Q: How does an antibody grip a site where oily and aromatic side chains lie among charged ones and loops? The target is an OmpR/PhoB-type domain-containing protein from Sinorhizobium, and the binder is an antibody Fv.

Target sequence: MRGCLTPAEIRVFDKLLASGPEGIAKVDLSIHLFGDLGTAESKMNRTAKLVSRIRQKLDRYGYHIQRNPPLKHGVYRLIPEAA

Starting heavy and light chains: VH: QVQLVQSGAEVKKPGSSVKVSCKASGGSFNEHPYSWVRQAPGQGLEWMGWIIPPFGITNYAQKFQGRVIITADESSNTAYMELNSLKSEDTAVYYCAKAEVIPLGKGGRNKRMVIDIWGQGTMVTVSS VL: DIVLTQTPLSLPVSLGDQASISCRSSQSLLFSNGNNALHWYLQKPGQSPKLLIYKASNRYSGVPDRFSGSGSGTDFTLKISRVEAEDLGVYFCSQGYYLTTHTFGAGTKLELK

Computed backbone of the complex, before any changes:
């Protein structure tokens, strides 16, 4: 258990970290977390809430989870804050 | 007050690897980034990289990219630095160090690392 | 990469002298609120480095007030108003302007004449 993260948050974050500079589509992240069963809307909302909680915990370290990077609508990626 | 205690000196042959440990005590291991800095005999300080332990986020100096692996183990409050494909030029004292993250800009923006607490250093000698 | 250039590389002094060490950066280290990502360390013989000054001018906890830092942007100075024996060693400036990198100057050895 990584102290400041819940088990669900660890699963989300490890996938974001592994996705590198390209990031991961929000829909693919939701399938990673919750599989194919259930509604897409419910899984996407739950995914967004987990990402929001992780984002708050990252803020103190100067890292962000960027939503919809340029030319990449519907994508999350982990980035350091700009200079 | 955080204290950092490193593993003991190592003698290695060229082509091998070394893994140095850094145990933190007296504070919250997961609240701080950890840096590795080396110093060859008679030379200056050379930053190698850092890790944010709860997230596993790492950054490496370009010179060491591909040869260095920095990890952390929350359960033992220990950071690790592994340097592969050792050469004689890698003979140095290897320091672990704790950083603070502080805002440099208005409104809490522009968070940056400041190294504040250093371990005692680990001498790694690479000789044939 | 941001390069830090320290001068002098060696600074012979007598105890009680004022000492002044320069650090110049290849690019500005200044943020919009006036803070600079420039820090100073002292490494005494046989010891690990210790933080003296952070953000160009802020003394770290326990650092005597004879140490002062100044400068902004690309030019920075560390001054010691009256050198004592425990101040001898190598002084390094460092920069952390980008979150993802950190570099050190080559060092200035403060030593007795």
């Amino acid at each position: 258990m990584r102290g400041c993260l819940t088990p669900a948050e660890i699963r989300v974050f490890d996938k974001l970290l592994a996705s590198g500079p390209e990031g991961i589509a929000k829909v693919d992240l939701s399938i990673h977390l919750f599989g194919d069963l259930g509604t897409a809307e419910s899984k996407m909302n739950r995914t967004a809430k987990l990402v929001s909680r992780i984002r708050q915990k990252l803020d103190r370290y100067g890292y962000h989870i960027q939503r919809n990077p340029p030319l990449k609508h519907g994508v999350y990626r982990l980035i350091p804050e700009a200079a | 007050q955080v204290q950092l205690v490193q593993s003991g000196a190592e003698v290695k042959k060229p082509g091998s690897s070394v893994k140095v440990s850094c145990k933190a005590s007296g504070g919250s291991f997961n609240e701080h980034p950890y840096s590795w800095v080396r110093q060859a005999p008679g030379q200056g300080l050379e930053w190698m990289g850092w890790i944010i332990p709860p997230f596993g986020i790492t950054n490496y100096a370009q010179k060491f990219q591909g040869r260095v692996i920095i990890t952390a183990d929350e359960s033992s409050n220990t950071a690790y630095m592994e340097l592969n494909s050792l050469k004689s030029e890698d003979t140095a004292v290897y320091y672990c160090a704790k950083a603070e993250v502080i805002p440099l800009g208005k409104g809490g923006r522009n968070k940056r690392m400041v190294i504040d607490i250093w371990g005692q250093g680990t001498m790694v000698t690479v000789s044939s | 990469d941001i390069v830090l250039t320290q001068t002098p590389l060696s600074l012979p002094v007598s105890l009680g002298d004022q000492a002044s060490i320069s650090c110049r950066s290849s690019q500005s280290l200044l943020f919009s609120n006036g803070n600079n990502a420039l820090h100073w360390y002292l490494q005494k013989p046989g010891q690990s480095p210790k933080l003296l000054i952070y953000k160009a001018s802020n003394r770290y906890s326990g650092v005597p007030d004879r140490f002062s830092g100044s400068g902004s942007g690309t030019d920075f100075t560390l001054k010691i108003s009256r050198v004592e024996a425990e101040d001898l060693g190598v002084y390094f400036c460092s920069q952390g302007y980008y979150l993802t990198t950190h570099t050190f100057g080559a060092g200035t050895k403060l030593e007795l004449k």

A: It has to cover the nonpolar surface while finding partners for nearby charges and backbone groups. All structures and binding changes here come from computation, not from laboratory measurement. Numbering runs sequentially along each chain, with no antibody scheme. Each design is built on and compared with the best so far, the incumbent.

Q: Heavy Phe55, in CDR-H2, lies against target Cys4, Leu5, Phe13, Lys57, Leu58 and Tyr61, and its backbone hydrogen-bonds to target Arg2. After heavy p.Phe55Asp, is the binder predicted to bind more or less avidly?

A: Far less avidly, it seems, and the starting design stays. No reliable bound arrangement emerges. A small carboxylate is probably a poor replacement for a ring in such oily surroundings, where it would shed water with little compensation.

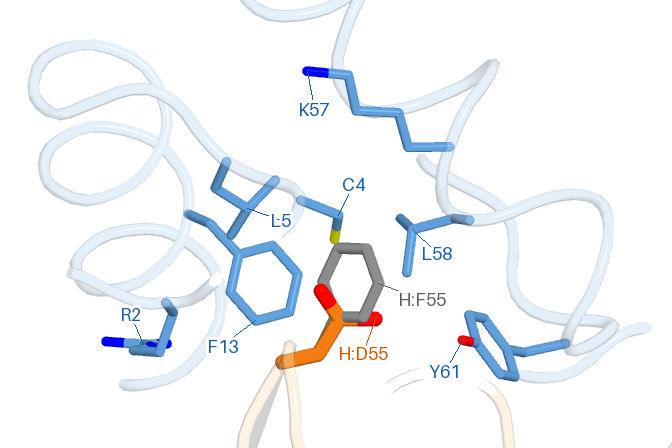
Heavy p.Phe55Asp is overlaid on the earlier pose near target Phe13, Leu58 and Tyr61, with the old side chain gray, the new one orange and target residues blue. In every panel, a dashed line is a polar contact in that particular model; some don't hold up in repeat predictions, and the text doesn't count them.

Q: Heavy Asn30, in CDR-H1, hydrogen-bonds through its backbone to target Tyr61, and light Tyr98, in CDR-L3, rests on target Ala83. Should heavy p.Asn30Gly / light p.Tyr98Val be avoided?

A: No, the pair is predicted to boost binding and becomes the incumbent. Heavy Gly30 keeps the backbone bond, while light Val98 makes no lasting target contact. Both old side chains seem dispensable, but the contacts do not explain the gain, and neither substitution can be credited alone.

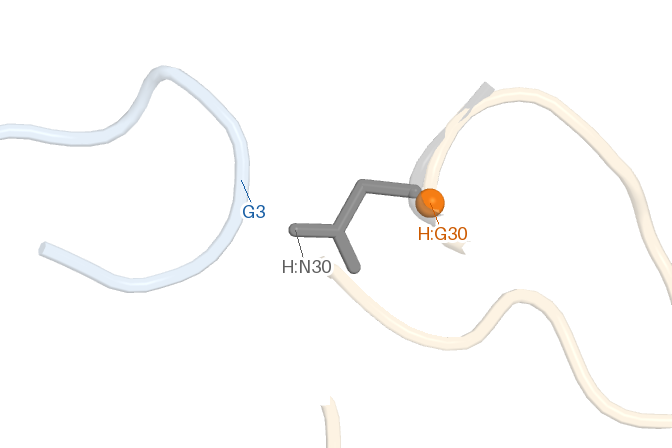
Heavy p.Asn30Gly is shown with target Gly3.

Q: In CDR-H3, heavy Val101 sits against target Tyr61, and heavy Arg109 only grazes target Glu81. Is heavy p.Val101Leu / p.Arg109Tyr expected to be affinity-enhancing or affinity-reducing?

A: It is expected to be strongly reducing, so the incumbent stands. The complex has no dependable pose. Leucine may fit poorly beside the target's ring, or replacing arginine may disturb the loop, but the two cannot be separated.

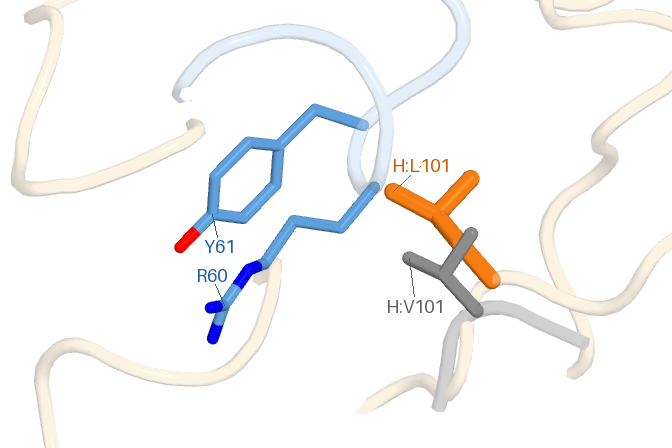
Heavy p.Val101Leu is shown with target Arg60 and Tyr61.

Q: In the incumbent, heavy Phe55 touches target Leu5, Phe13, Lys57, Leu58 and Tyr61. In the predictions, does heavy p.Phe55Leu improve binding, or is it a liability?

A: It is a large predicted liability and is dropped. Leucine still reaches target Phe13, Leu58 and Tyr61, but misses Leu5 and Lys57. Elsewhere, heavy Ile57 leaves target Leu78, and heavy Lys111 trades packing against target Asp59 for Gly62. Being hydrophobic is apparently not enough, and the breadth of the ring seems to matter.

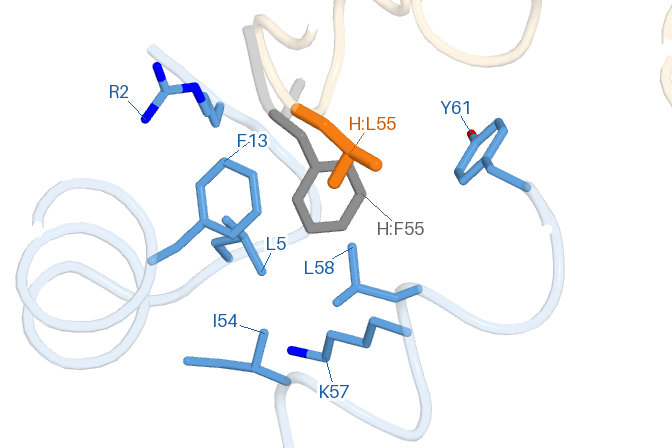
Heavy p.Phe55Leu is shown with target Leu5, Phe13, Lys57, Leu58 and Tyr61.

Q: Heavy Arg112, in CDR-H3, forms a salt bridge with target Glu81 and a hydrogen bond to the backbone of target Ala82. Light Thr100, in CDR-L3, leans on target Pro80. After heavy p.Arg112Leu / light p.Thr100Val, is modelled binding more or less avid?

A: Much less avid, it seems, and neither is kept. Heavy Leu112 has no stable contact, while light Val100 touches target Tyr63 as well as Pro80. Heavy Glu31 gains a backbone bond to target Arg60, but heavy Asn110 loses its bonds to target Glu81, and heavy Val101 leaves target Tyr61. The lost polar network is a plausible cause, though valine may share the blame.

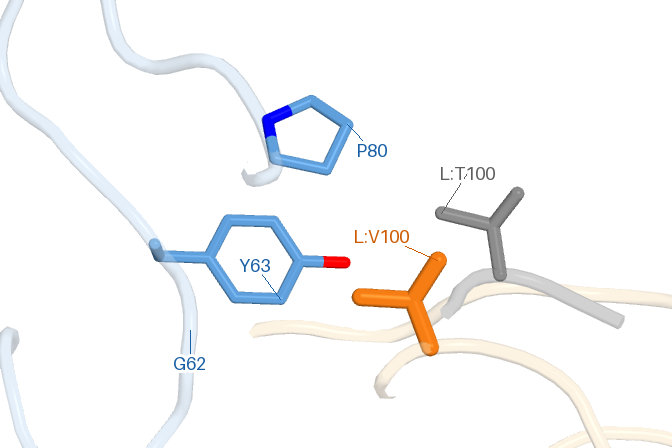
Light p.Thr100Val is shown with target Gly62, Tyr63 and Pro80.

Q: Heavy Ile52, in CDR-H2, contacts both target Tyr61 and Tyr63. Should heavy p.Ile52Val be avoided?

A: Yes, predicted binding drops, and isoleucine stays. Valine touches only target Tyr61, and heavy Lys111 stops packing against target Asp59. Isoleucine's extra carbon probably lets one side chain span both rings.

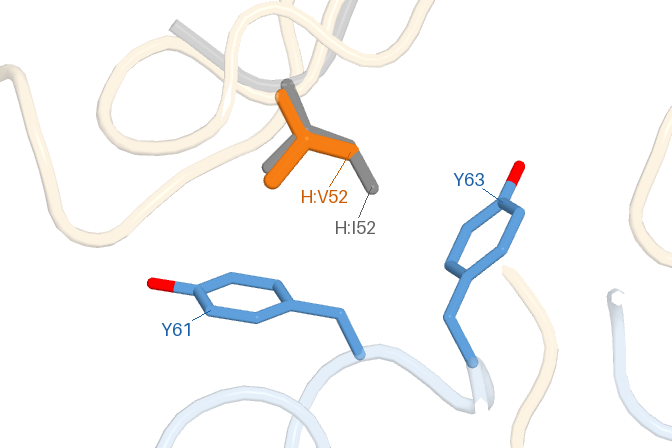
Heavy p.Ile52Val is shown with target Tyr61 and Tyr63.

Q: Near that two-ring contact of heavy Ile52, heavy Gly56 just brushes target Leu17. Is heavy p.Ile52Trp / p.Gly56Asn expected to enhance or reduce affinity?

A: It is expected to reduce it sharply, leaving the incumbent in place. The binder finds no convincing pose. Tryptophan may be too bulky for a space that suits isoleucine, although asparagine's part is unknown.

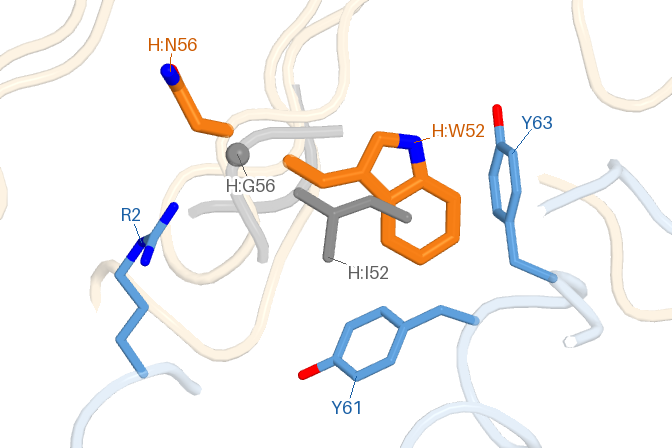
Heavy p.Ile52Trp / p.Gly56Asn is shown with target Arg2, Tyr61 and Tyr63.

Q: Heavy Gly56 still has only that faint contact with target Leu17. Does heavy p.Gly56His alone improve predicted binding, or is it a liability?

A: It improves predicted binding and becomes the incumbent. Histidine settles against target Arg2. Its flat ring probably offers the arginine a packing surface that glycine cannot supply.

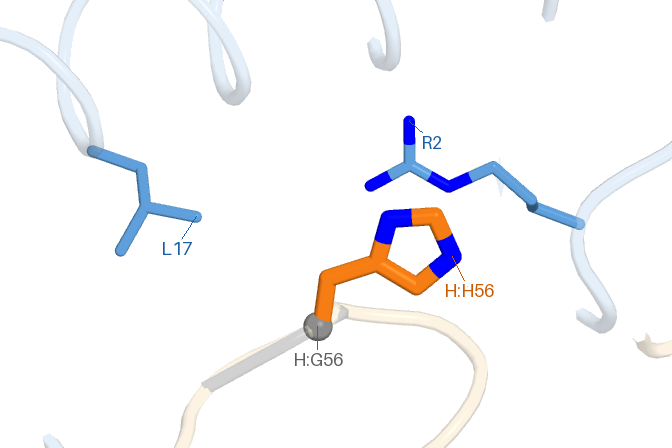
Heavy p.Gly56His is shown with target Arg2 and Leu17.

Q: Heavy Gly30 has its backbone bond to target Tyr61, and light Tyr60, in CDR-L2, has no persistent target contact. After heavy p.Gly30Ser / light p.Tyr60Glu, is the binder predicted to bind more or less avidly?

A: More avidly, it seems, and both are carried forward. Heavy Ser30 keeps the same bond, and light Glu60 also stays clear of the target. The contacts reveal neither the reason for the gain nor which substitution supplies it.

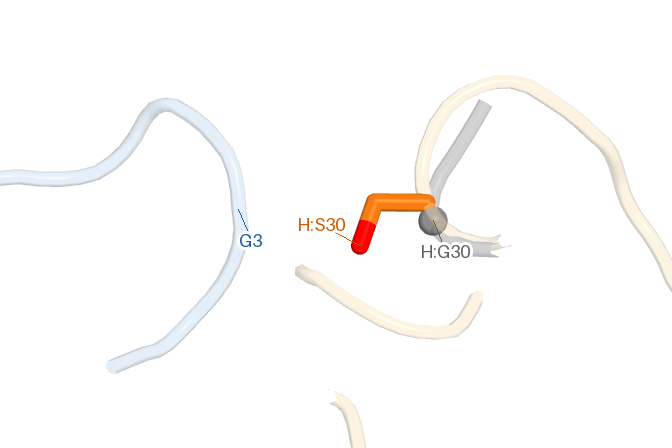
Heavy p.Gly30Ser is shown with target Gly3.

Q: Heavy Arg112 now hydrogen-bonds to the backbone of target Ala82, and light Leu99, in CDR-L3, covers target Gly62, Tyr63 and Pro80. Should heavy p.Arg112His / light p.Leu99Lys be avoided?

A: Yes, predicted binding falls steeply, and the incumbent holds. Heavy His112 makes no consistent contact, and light Lys99 merely skims target Pro80, Glu81 and Ala83. Heavy Asn59 loses its hydrogen bond to target Tyr63, heavy Lys111 its salt bridge to target Asp59, and light Thr100 its contact with target Pro80. Histidine may lack the reach, and lysine may be too polar for this patch. Either or both could be responsible.

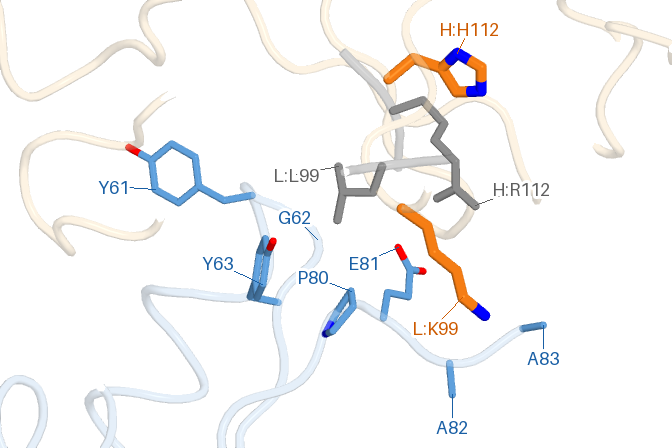
Light p.Leu99Lys / heavy p.Arg112His is shown with target Gly62, Tyr63, Pro80, Glu81 and Ala82.

Q: Heavy His56 rests against target Arg2. Is the reversion, heavy p.His56Gly, expected to be affinity-enhancing or affinity-reducing?

A: It is expected to be reducing, so histidine remains. Glycine gives up target Arg2 and hardly reaches Leu17, though heavy Phe55 picks up target Cys4. Single substitutions in both directions now suggest that the histidine contact is useful.

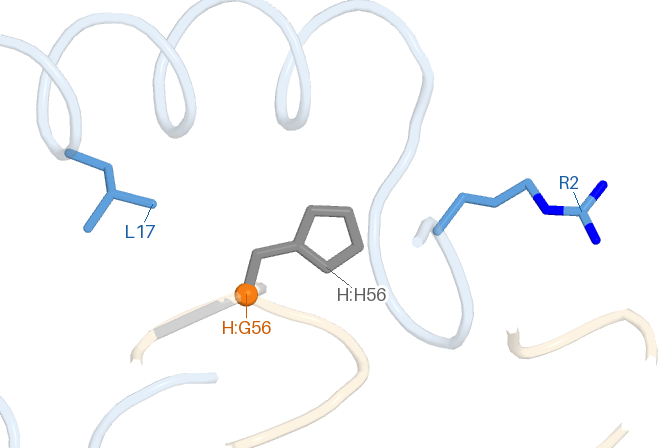
Heavy p.His56Gly is shown with target Arg2 and Leu17.

Q: Heavy Pro54, in CDR-H2, hydrogen-bonds through its backbone to target Arg2, and light Leu99 lies over target Gly62, Tyr63 and Pro80. Does heavy p.Pro54His / light p.Leu99Tyr improve modelled binding, or is it a liability?

A: It is a serious predicted liability and is discarded. Heavy His54 touches target Cys4 but lacks the bond to Arg2. Light Tyr99 keeps leucine's contacts and adds packing and a hydrogen bond to the backbone of target Tyr61, while heavy Glu31 gains a salt bridge to target Arg60. However, heavy Ser30 loses its bond to target Tyr61, and heavy Trp50 and Ile52 both leave target Tyr63. Either substitution may shift the heavy loops, costing more than the new contacts repay.

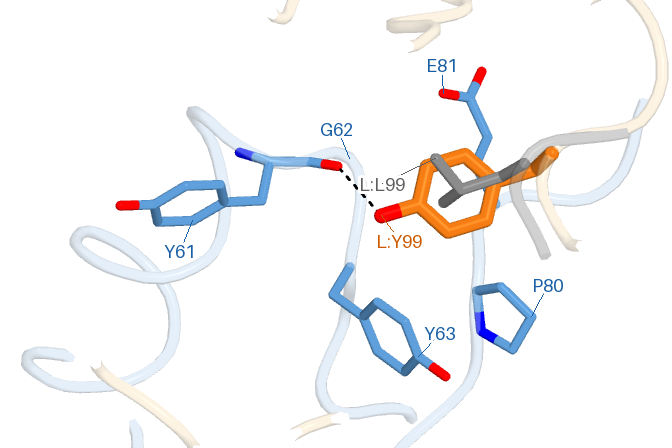
Light p.Leu99Tyr is shown with target Tyr61, Gly62, Tyr63 and Pro80.

Q: Heavy His56 meets target Arg2, and heavy Val101 meets target Tyr61. After heavy p.His56Gln / p.Val101Arg, is predicted binding more or less avid?

A: Far less avid, it seems, and the incumbent is unchanged. Glutamine still touches target Arg2. Heavy Arg101 contacts target Tyr61 and Arg60, bringing two positive charges together, and heavy Lys111 loses its bond to the backbone of target Asp59. Repulsion is a likely contributor, but glutamine is not cleared.

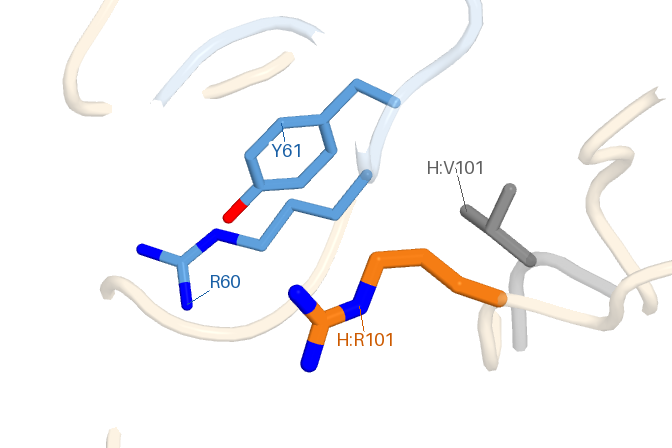
Heavy p.Val101Arg is shown with target Arg60 and Tyr61.

Q: Heavy Phe55 still spans target Leu5, Phe13, Lys57, Leu58 and Tyr61, and light Thr100 touches target Pro80. Should heavy p.Phe55Leu / light p.Thr100Ser be avoided?

A: Yes, predicted binding drops heavily, and neither is adopted. No trustworthy pose is found. The earlier leucine result suggests that losing the ring could suffice, so little can be said about serine.

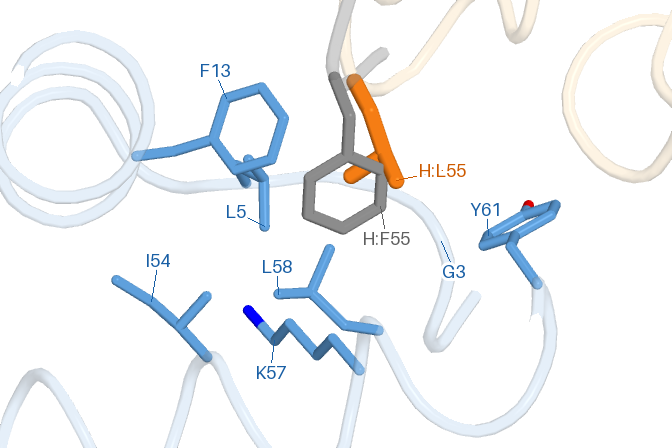
Heavy p.Phe55Leu is shown with target Leu5, Phe13, Lys57, Leu58 and Tyr61.

Q: With heavy Phe55 making those same contacts in the present incumbent, is heavy p.Phe55Leu alone expected to enhance or reduce affinity?

A: It is expected to reduce it greatly, and phenylalanine stays. Leucine again keeps target Phe13, Leu58 and Tyr61 while missing Leu5 and Lys57. Its backbone bonds to target Arg2, and heavy Pro54 gains target Cys4, but these apparently cannot make up for the ring.

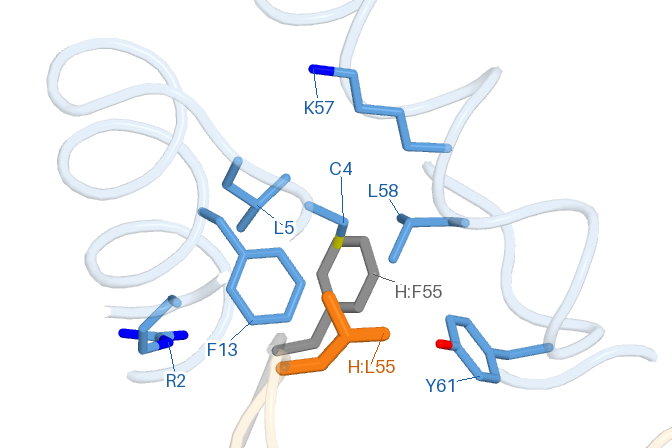
Heavy p.Phe55Leu is shown with target Arg2, Cys4, Leu5, Phe13, Lys57, Leu58 and Tyr61.

Q: Which design is best overall?

A: The incumbent, which differs from the start by heavy p.Asn30Ser / p.Gly56His and light p.Tyr60Glu / p.Tyr98Val. It is predicted to bind far better than the start, with a confidently modelled interface.

Final sequences: VH: QVQLVQSGAEVKKPGSSVKVSCKASGGSFSEHPYSWVRQAPGQGLEWMGWIIPPFHITNYAQKFQGRVIITADESSNTAYMELNSLKSEDTAVYYCAKAEVIPLGKGGRNKRMVIDIWGQGTMVTVSS VL: DIVLTQTPLSLPVSLGDQASISCRSSQSLLFSNGNNALHWYLQKPGQSPKLLIYKASNRESGVPDRFSGSGSGTDFTLKISRVEAEDLGVYFCSQGYVLTTHTFGAGTKLELK

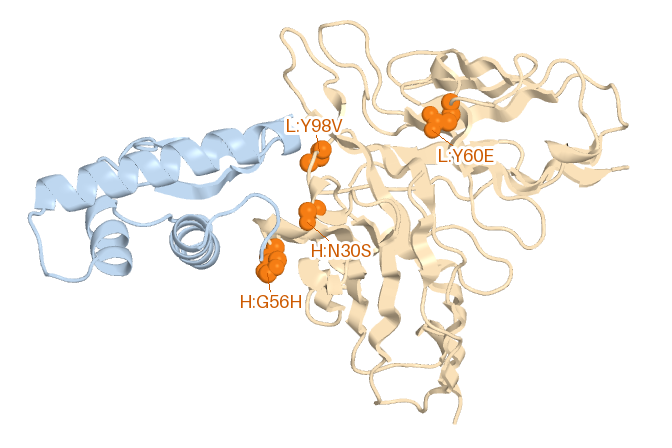
The whole final complex is shown with the target pale blue, the binder pale orange and the side chains that differ from the start as orange spheres.

Q: What does this target want from a binder?

A: The predictions favor a close-fitting hydrophobic center built on CDR-H2. Single substitutions support a broad aromatic ring at heavy Phe55, spanning target Leu5, Phe13, Lys57, Leu58 and Tyr61. They also support isoleucine at heavy 52, bridging target Tyr61 and Tyr63, and histidine at heavy 56, against target Arg2. Heavy Trp50, Ile57 and Asn59 surround target Tyr63 but are never varied.

Paired substitutions give weaker support for keeping heavy Pro54, compact heavy Val101 beside target Tyr61, and light Leu99 and Thr100 against target Pro80. The same goes for the long, charged heavy Arg112, which joins heavy Asn110 and Lys111 in polar contacts with target Asp59, Glu81 and Ala82. Heavy 30 bonds through its backbone and accepts small residues.

The predictions argue most clearly against aspartate or leucine at heavy 55, valine at heavy 52 and glycine at heavy 56. More tentatively, they disfavor great bulk at heavy 52, lysine at light 99 and a positive charge at heavy 101, next to target Arg60.